Side-chain requirements for a nanobody against fibronectin binding protein A

A binder at this site on fibronectin binding protein A from Bacillota faced a mixed chemical problem. A helical surface presented tyrosine and leucine side chains among lysines, arginines and amides, so covering its nonpolar parts also meant accommodating positive charges and hydrogen-bonding groups. All structures and outcomes described here were computed, and the effects on binding, however plausible, remain unmeasured predictions.

The target sequence, possibly a single domain of the protein, was: MILVGKNNKQNDYLTNKLARNQELWFHVKDLPGSHVVIQSTEPDETSIQEAAMIAAYYSKARLSGSVPVDATLVKNVKKPNGSKPGYVIYDNQTTYFTTPDEDTVLKLREA

The starting nanobody (VHH) was: QVQLQESGGGLVQPGGSLRLSCAASGSISSDNFMGWYRQVPGKERELVATISSDGITIFADSARGRFTISRGNAKNTVYLQMNNLKPEDTAVYYCWSDKGRRPRDDTWGQGTQVTVSS

Folding the sequences together gives this model.
Amino acid sequence: MILVGKNNKQNDYLTNKLARNQELWFHVKDLPGSHVVIQSTEPDETSIQEAAMIAAYYSKARLSGSVPVDATLVKNVKKPNGSKPGYVIYDNQTTYFTTPDEDTVLKLREA
Amino acid sequence: QVQLQESGGGLVQPGGSLRLSCAASGSISSDNFMGWYRQVPGKERELVATISSDGITIFADSARGRFTISRGNAKNTVYLQMNNLKPEDTAVYYCWSDKGRRPRDDTWGQGTQVTVSS
Repeated sequence: MILVGKNNKQNDYLTNKLARNQELWFHVKDLPGSHVVIQSTEPDETSIQEAAMIAAYYSKARLSGSVPVDATLVKNVKKPNGSKPGYVIYDNQTTYFTTPDEDTVLKLREA
Repeated sequence: QVQLQESGGGLVQPGGSLRLSCAASGSISSDNFMGWYRQVPGKERELVATISSDGITIFADSARGRFTISRGNAKNTVYLQMNNLKPEDTAVYYCWSDKGRRPRDDTWGQGTQVTVSS
């Protein structure tokens, strides 16, 4: 199960309340974008690639041919005190490069 | 401790609607999240919809646009309105409540069967 925040309040709720510490969290590197979480403690490589593509698609880099997407455990994602909803800092990430494809993302969201 | 009581499941034809209800008893924090998961035999439970204490909702893609989730005035009851039901919605639906990111602090209902067939 891959969950996506579609606005700042959903991103905040997803990342800081709903997601569990050992789940993987995805976000496009250094640009605005959705927060994406895989609801599994043992996601397979296919799920990781799909989540990275979804994060790239729902970001400011959507039309780019190679989008860097950071992945880290939810426990490594922090909301600084007093920050706006959806703002976080993180570390210990692995970076995946992906090319978002609208048809593929839409099929994943429908299945 | 919180206990969850579901109602509203049943047999329905494709295209039909059902409304699931869940009442929480015991100590309910205003910070509790509530929602619904479902499980098809042989598969893992999956999120259907959830609602935060402040009313922020998240839906699984399979539910988006067809299902709505709401919370009663006292925040101890959650409702799932399921419209345009399809055979693939057939599952056991579990009410769920959680207080945060703590491991295994989840509370689950007993489950209610939803069957969509002609």

Residues are numbered sequentially along each chain, without an antibody numbering scheme. Initially, the binder's CDR2 lay against target helix residues K9, Q10, Y13, L14 and L18, and F33 of CDR1 rested on target Y13 and K17. CDR3 reached target N16 through N21, while the framework met target M1, L3 and R109. Every substitution was made in the binder, and each variant was built from the running best and compared with it.

1. The predicted outcome of R102T was a large destabilization of the complex. The CDR3 arginine had made no steady target contact, yet with a short, neutral threonine in its place the binder could not be positioned reliably. The starting contacts did not explain this loss, and R102 was kept.

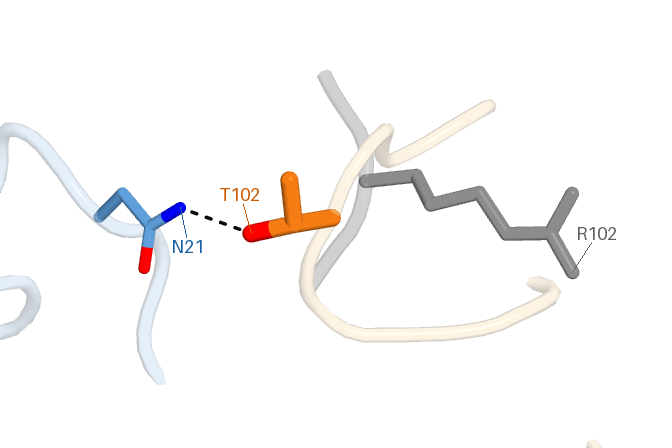
R102T near target N21, with the old side chain gray, the new one orange and target residues blue, as in all close-ups. In every panel, a dashed line is a polar contact in that particular model; some don't hold up in repeat predictions, and the text doesn't count them.

2. For the F59Y variant, the computed verdict was beneficial. Neither ring at this CDR2 position touched the target consistently, but elsewhere binder R102 gained a hydrogen bond to target N21. Any effect of the added hydroxyl was therefore probably indirect. This variant became the running best.

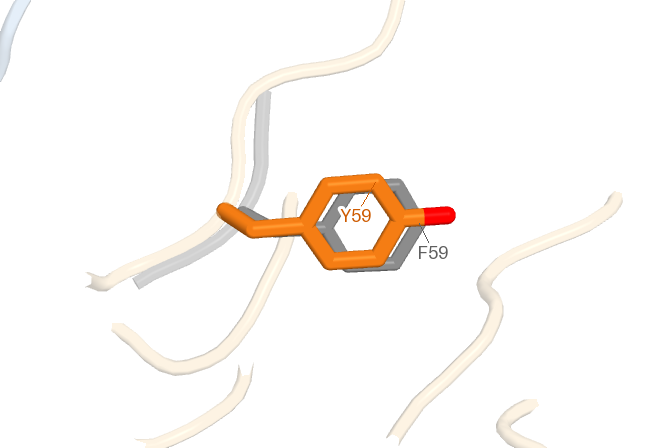
F59Y, with no target residue close enough to be drawn.

3. When F33V, S52G and R104Q were modeled together, the complex was severely destabilized and had no dependable arrangement. Binder F33 had covered target Y13 and K17, and S52 in CDR2 had also touched Y13. R104 in CDR3 had hydrogen-bonded to the target backbone at K17, L18 and A19, while lying against the like-charged R20. Shortening all three side chains may have removed too much support, but none could be blamed individually. All were discarded.

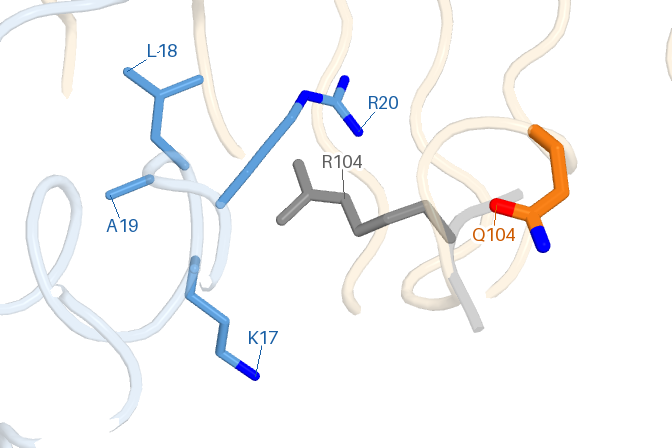
R104Q beside target K17, L18, A19 and R20, with the variant laid onto the earlier design's pose.

4. With F33Y, the binder was predicted to bind far less avidly. Phenylalanine had lain against target Y13 and K17, whereas the tyrosine variant yielded no credible binding geometry. A hydroxyl on the tip of a rigid ring may have found neither room nor a partner there. F33 remained.

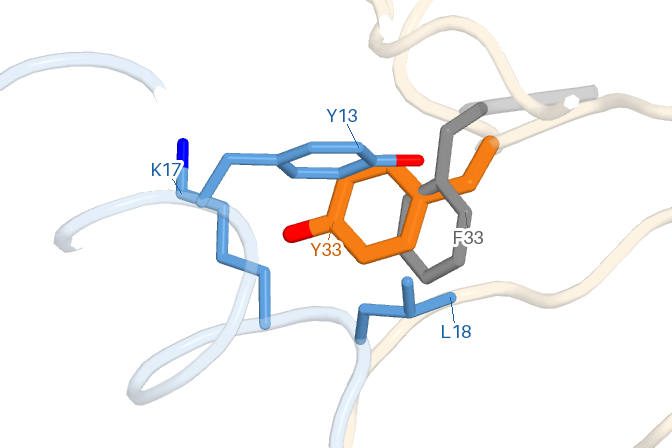
F33Y with target Y13, K17 and L18.

5. The modeled outcome of D98N was an essentially unchanged complex. The CDR3 aspartate had formed a salt bridge with target R20, which the neutral asparagine only grazed, and binder R104 lost its hydrogen bond to the target K17 backbone. This salt bridge thus appeared dispensable, perhaps because binder D106 also paired with R20. The running best retained D98.

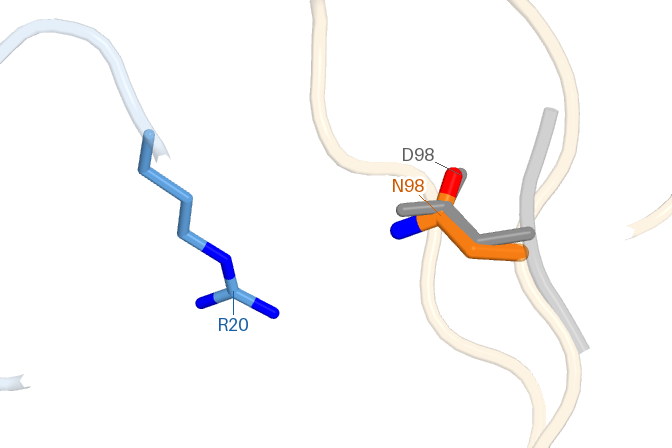
D98N next to target R20.

6. For T57L, the computed verdict was strongly detrimental. This CDR2 threonine had hydrogen-bonded to target Q10 through its backbone, and the leucine variant could not be placed with confidence. Since leucine offers the same backbone groups, the contact alone did not explain the result; the larger side chain may have disturbed the loop. T57 was kept.

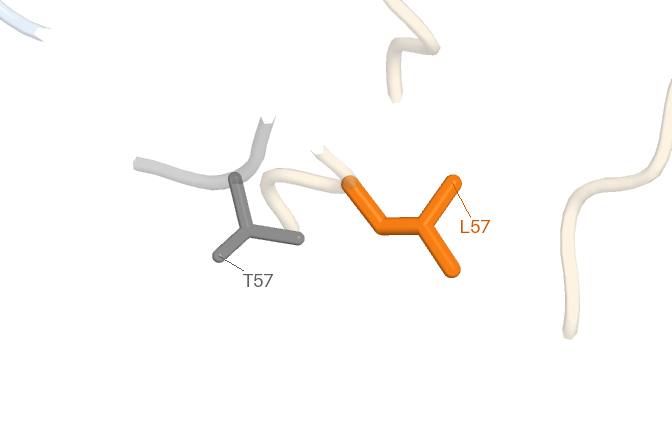
T57L, with no target residue near enough to appear.

7. When T50Y was modeled, the complex was greatly destabilized. T50 in CDR2 had hydrogen-bonded to target Y13 while nestling against Y13 and L18, and no reliable pose survived its replacement. Tyrosine also carries a hydroxyl, but at the end of a ring that was probably too large for this space. The substitution was dropped.

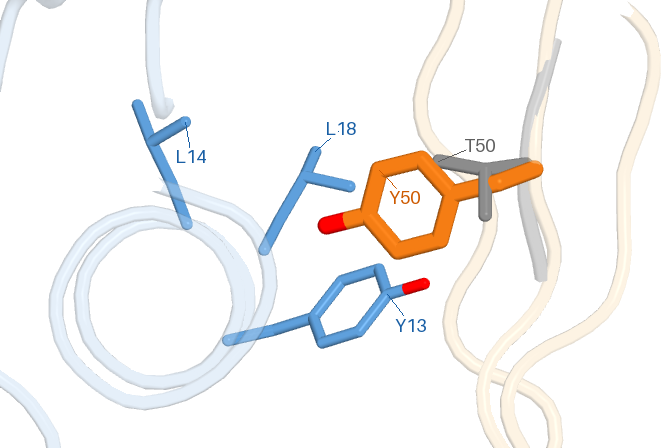
T50Y among target Y13, L14 and L18, with the variant superimposed on the earlier design's pose.

8. With I58L, P103G and D106V, the binder was expected to bind more avidly. In CDR2, L58 kept the isoleucine's contacts with target Y13 and L14 and added Q10. In CDR3, G103 brushed target R20, where proline had made no steady contact, and V106 gave up the aspartate's salt bridge to R20. Binder R104 lost its hydrogen bonds to the target backbone, while R102 gained hydrogen bonds to the backbone of target T15 and K17 and settled against A19. Glycine's flexibility may have allowed this exchange, although no substitution was tested alone. All three entered the running best.

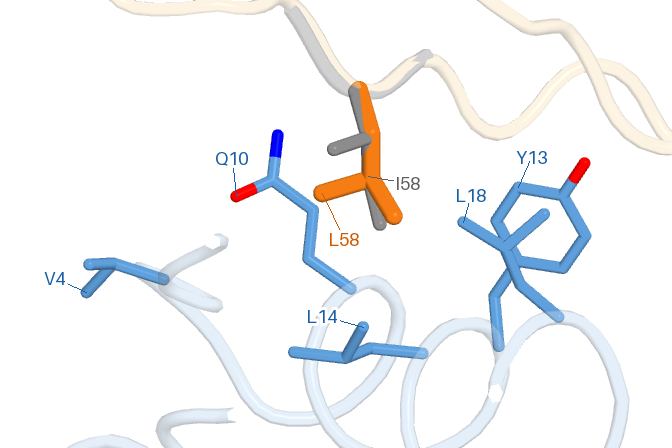
I58L with target V4, Q10, Y13, L14 and L18.

9. The predicted outcome of Y59H was a less stable complex. Binder Y59 had by now come into marginal contact with target L3, which histidine did not maintain. So faint a contact hardly explained the loss, and the smaller, more polar ring may instead have supported CDR2 less well. Y59 stayed.

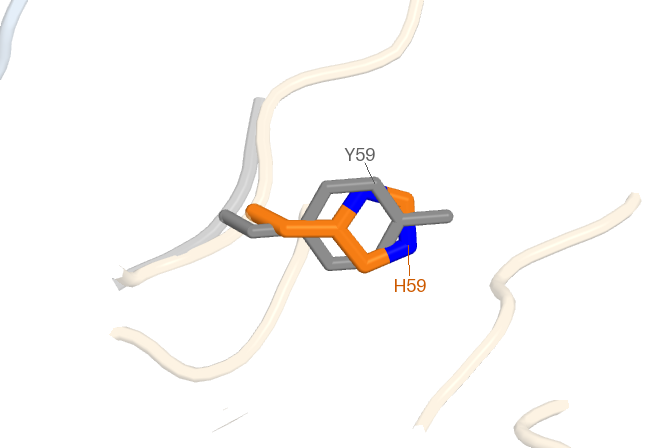
Y59H, with no target residue within drawing distance.

10. For F33I, the computed verdict was favorable. Phenylalanine had contacted target Y13 and K17, whereas isoleucine contacted Y13 and L18, and binder R102 gained a hydrogen bond to the backbone of target V77. The compact, branched side chain may have fitted the nonpolar patch better and let CDR3 settle more closely. This variant became the running best.

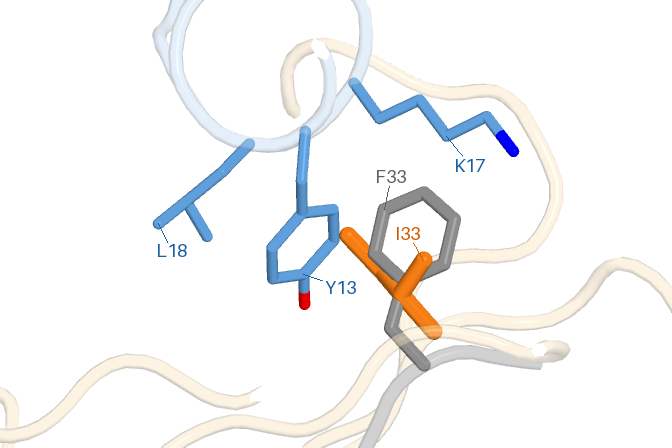
F33I beside target Y13, K17 and L18.

11. When I33L, D98K and G103A were modeled together, the complex was sharply destabilized. L33 kept target Y13 but exchanged L18 for K17. K98 hydrogen-bonded to the backbone of target K17 and L18, where aspartate had only skimmed K17, and A103 touched R20 as lightly as glycine had. Binder R102, meanwhile, lost its hydrogen bonds to the T15 and K17 backbone and its contact with A19. The lysine may have competed with R102 for this stretch of the target, but the substitutions could not be separated. None was retained.

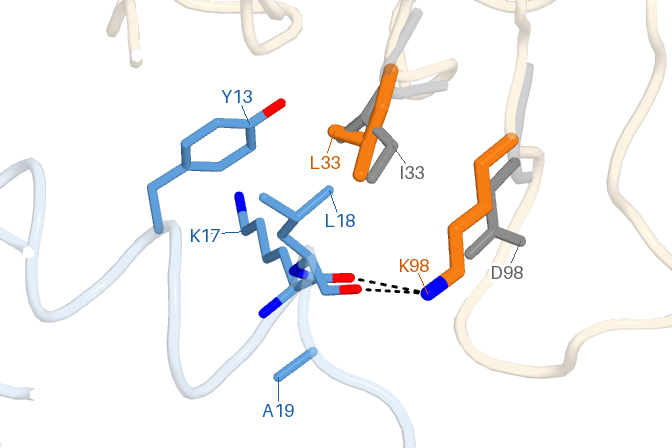
I33L and D98K with target Y13, K17, L18 and A19.

12. With S53G, T57A and R102N, the binder was predicted to bind less avidly. G53 in CDR2 lost the serine's light touch on target K17, while A57 preserved the backbone hydrogen bond to Q10. N102 still bonded to target N21 but lacked the arginine's hydrogen bonds to the backbone of T15, K17 and V77 and its packing against A19, R20 and V74. Binder R101 moved onto V74 and V77, and D98 regained its salt bridge with R20, apparently without fully compensating. Loss of the arginine was the likeliest cause, though it was not isolated. The running best stood.

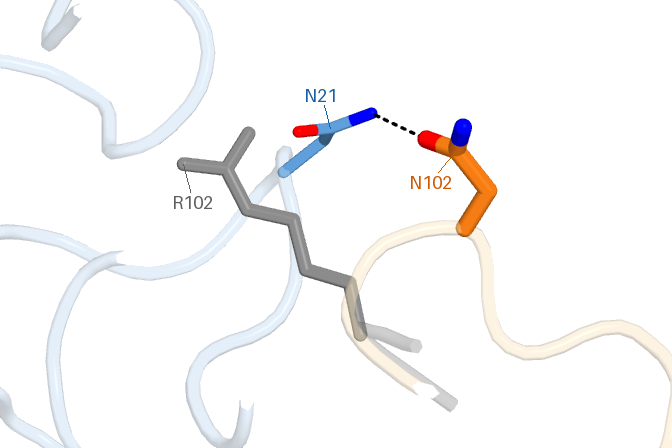
R102N near target N21, with the old binder laid onto the new pose.

13. The modeled outcome of I33Q was a complex of about the same stability. Glutamine lay against target Y13 and K17 in place of Y13 and L18, presumably using its methylene groups. Neither a wholly nonpolar side chain nor the L18 contact therefore seemed essential here. I33 was carried forward.

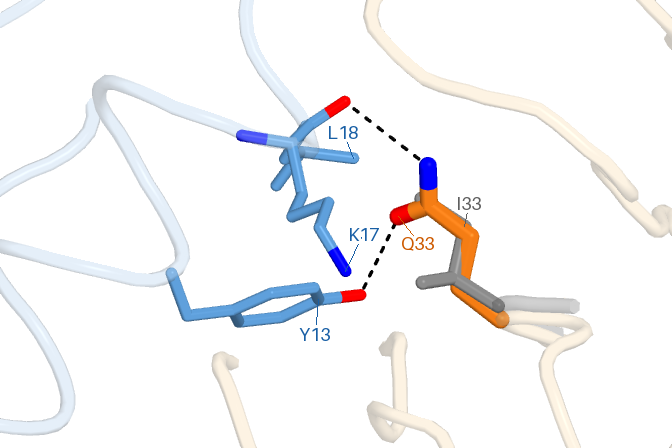
I33Q alongside target Y13, K17 and L18.

14. For T50M, the computed verdict was highly detrimental. Methionine could not reproduce the threonine's hydrogen bond to target Y13, and the variant had no trustworthy pose. Together with T50Y, this suggested that the space beside target Y13 and L18 required a small side chain, probably with a hydroxyl close to the backbone. T50 remained.

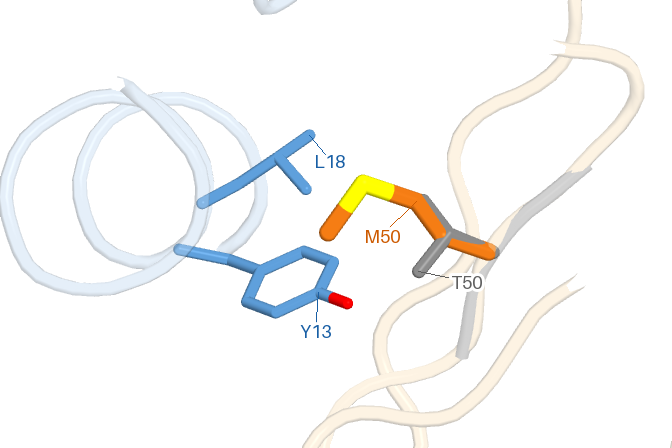
T50M against target Y13 and L18, with the variant overlaid on the earlier design's pose.

15. When V106E was modeled, the complex was stabilized. Valine had scarcely reached target R20, whereas glutamate formed a salt bridge with it. Restoring a negative charge at this CDR3 position plausibly accounted for the gain, and suggested that the eighth variant had improved despite losing its aspartate. This variant became the running best.

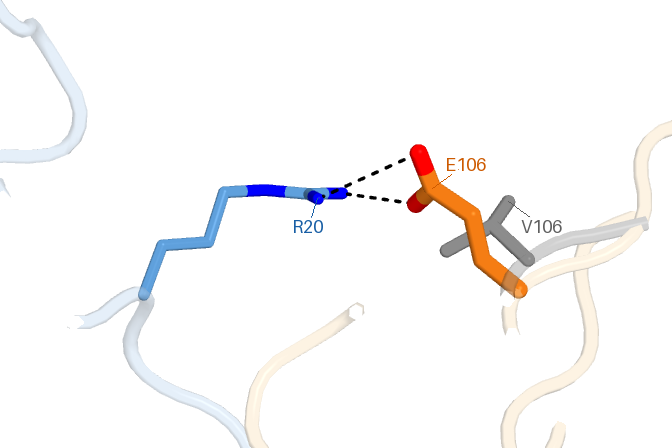
V106E next to target R20.

16. With S52Y, the binder was expected to bind much less avidly. Serine had sat directly against target Y13, and no convincing arrangement emerged with tyrosine. The added ring probably crowded the target helix. S52 was kept.

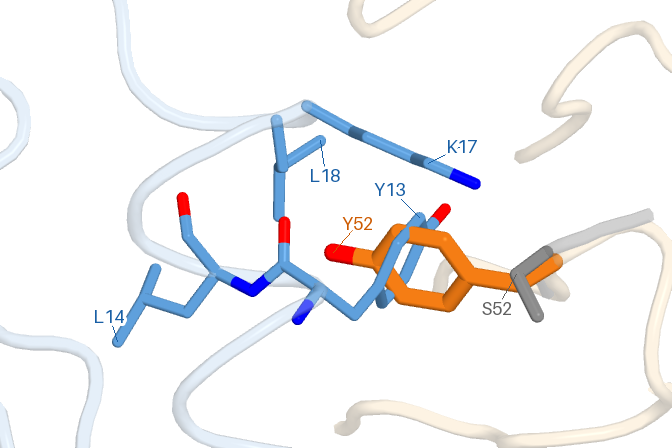
S52Y with target Y13, L14, K17 and L18, the variant being laid onto the earlier design's pose.

The best design overall was the fifteenth variant, which differed from the start by F33I, I58L, F59Y, P103G and D106E. It was predicted to bind far better than the starting nanobody, and its interface was modeled with confidence.

Its sequence was: QVQLQESGGGLVQPGGSLRLSCAASGSISSDNIMGWYRQVPGKERELVATISSDGITLYADSARGRFTISRGNAKNTVYLQMNNLKPEDTAVYYCWSDKGRRGRDETWGQGTQVTVSS

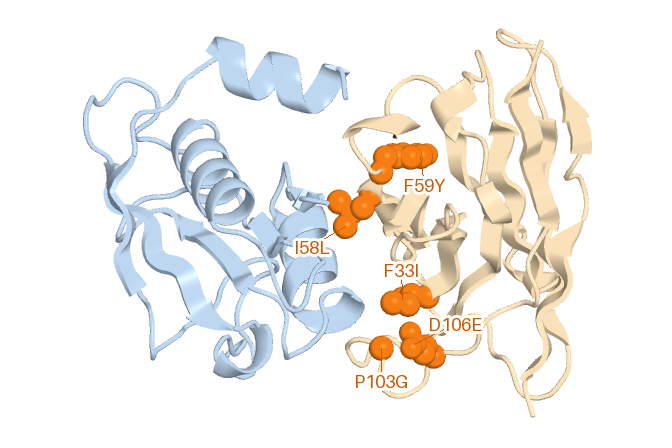
The whole final complex, with the target pale blue, the binder pale orange and side chains that differ from the start as orange spheres.

Taken together, the predictions favored a close fit around target Y13 and its helical neighbors Q10, L14 and L18. Binder positions 33, 50, 52, 56 and 58 carried this contact, supported by backbone hydrogen bonds from 51 and 57. They favored a small hydroxyl-bearing residue at 50, a small residue at 52, aliphatic packing at 58, and a medium-sized side chain at 33, where isoleucine and glutamine served about equally. Tyrosine was preferred at 59, probably for indirect reasons.

In CDR3, the predictions favored arginine at 102 to reach the target backbone and N21, and glutamate at 106 to pair with target R20. Glycine at 103 accompanied this arrangement without being tested alone, and the negative charge at 98 appeared optional when 106 was acidic. The changes to avoid, on this computed evidence, were added bulk at 50, 52 or 57, tyrosine at 33, histidine at 59, a shorter side chain at 102 and, more tentatively, lysine at 98.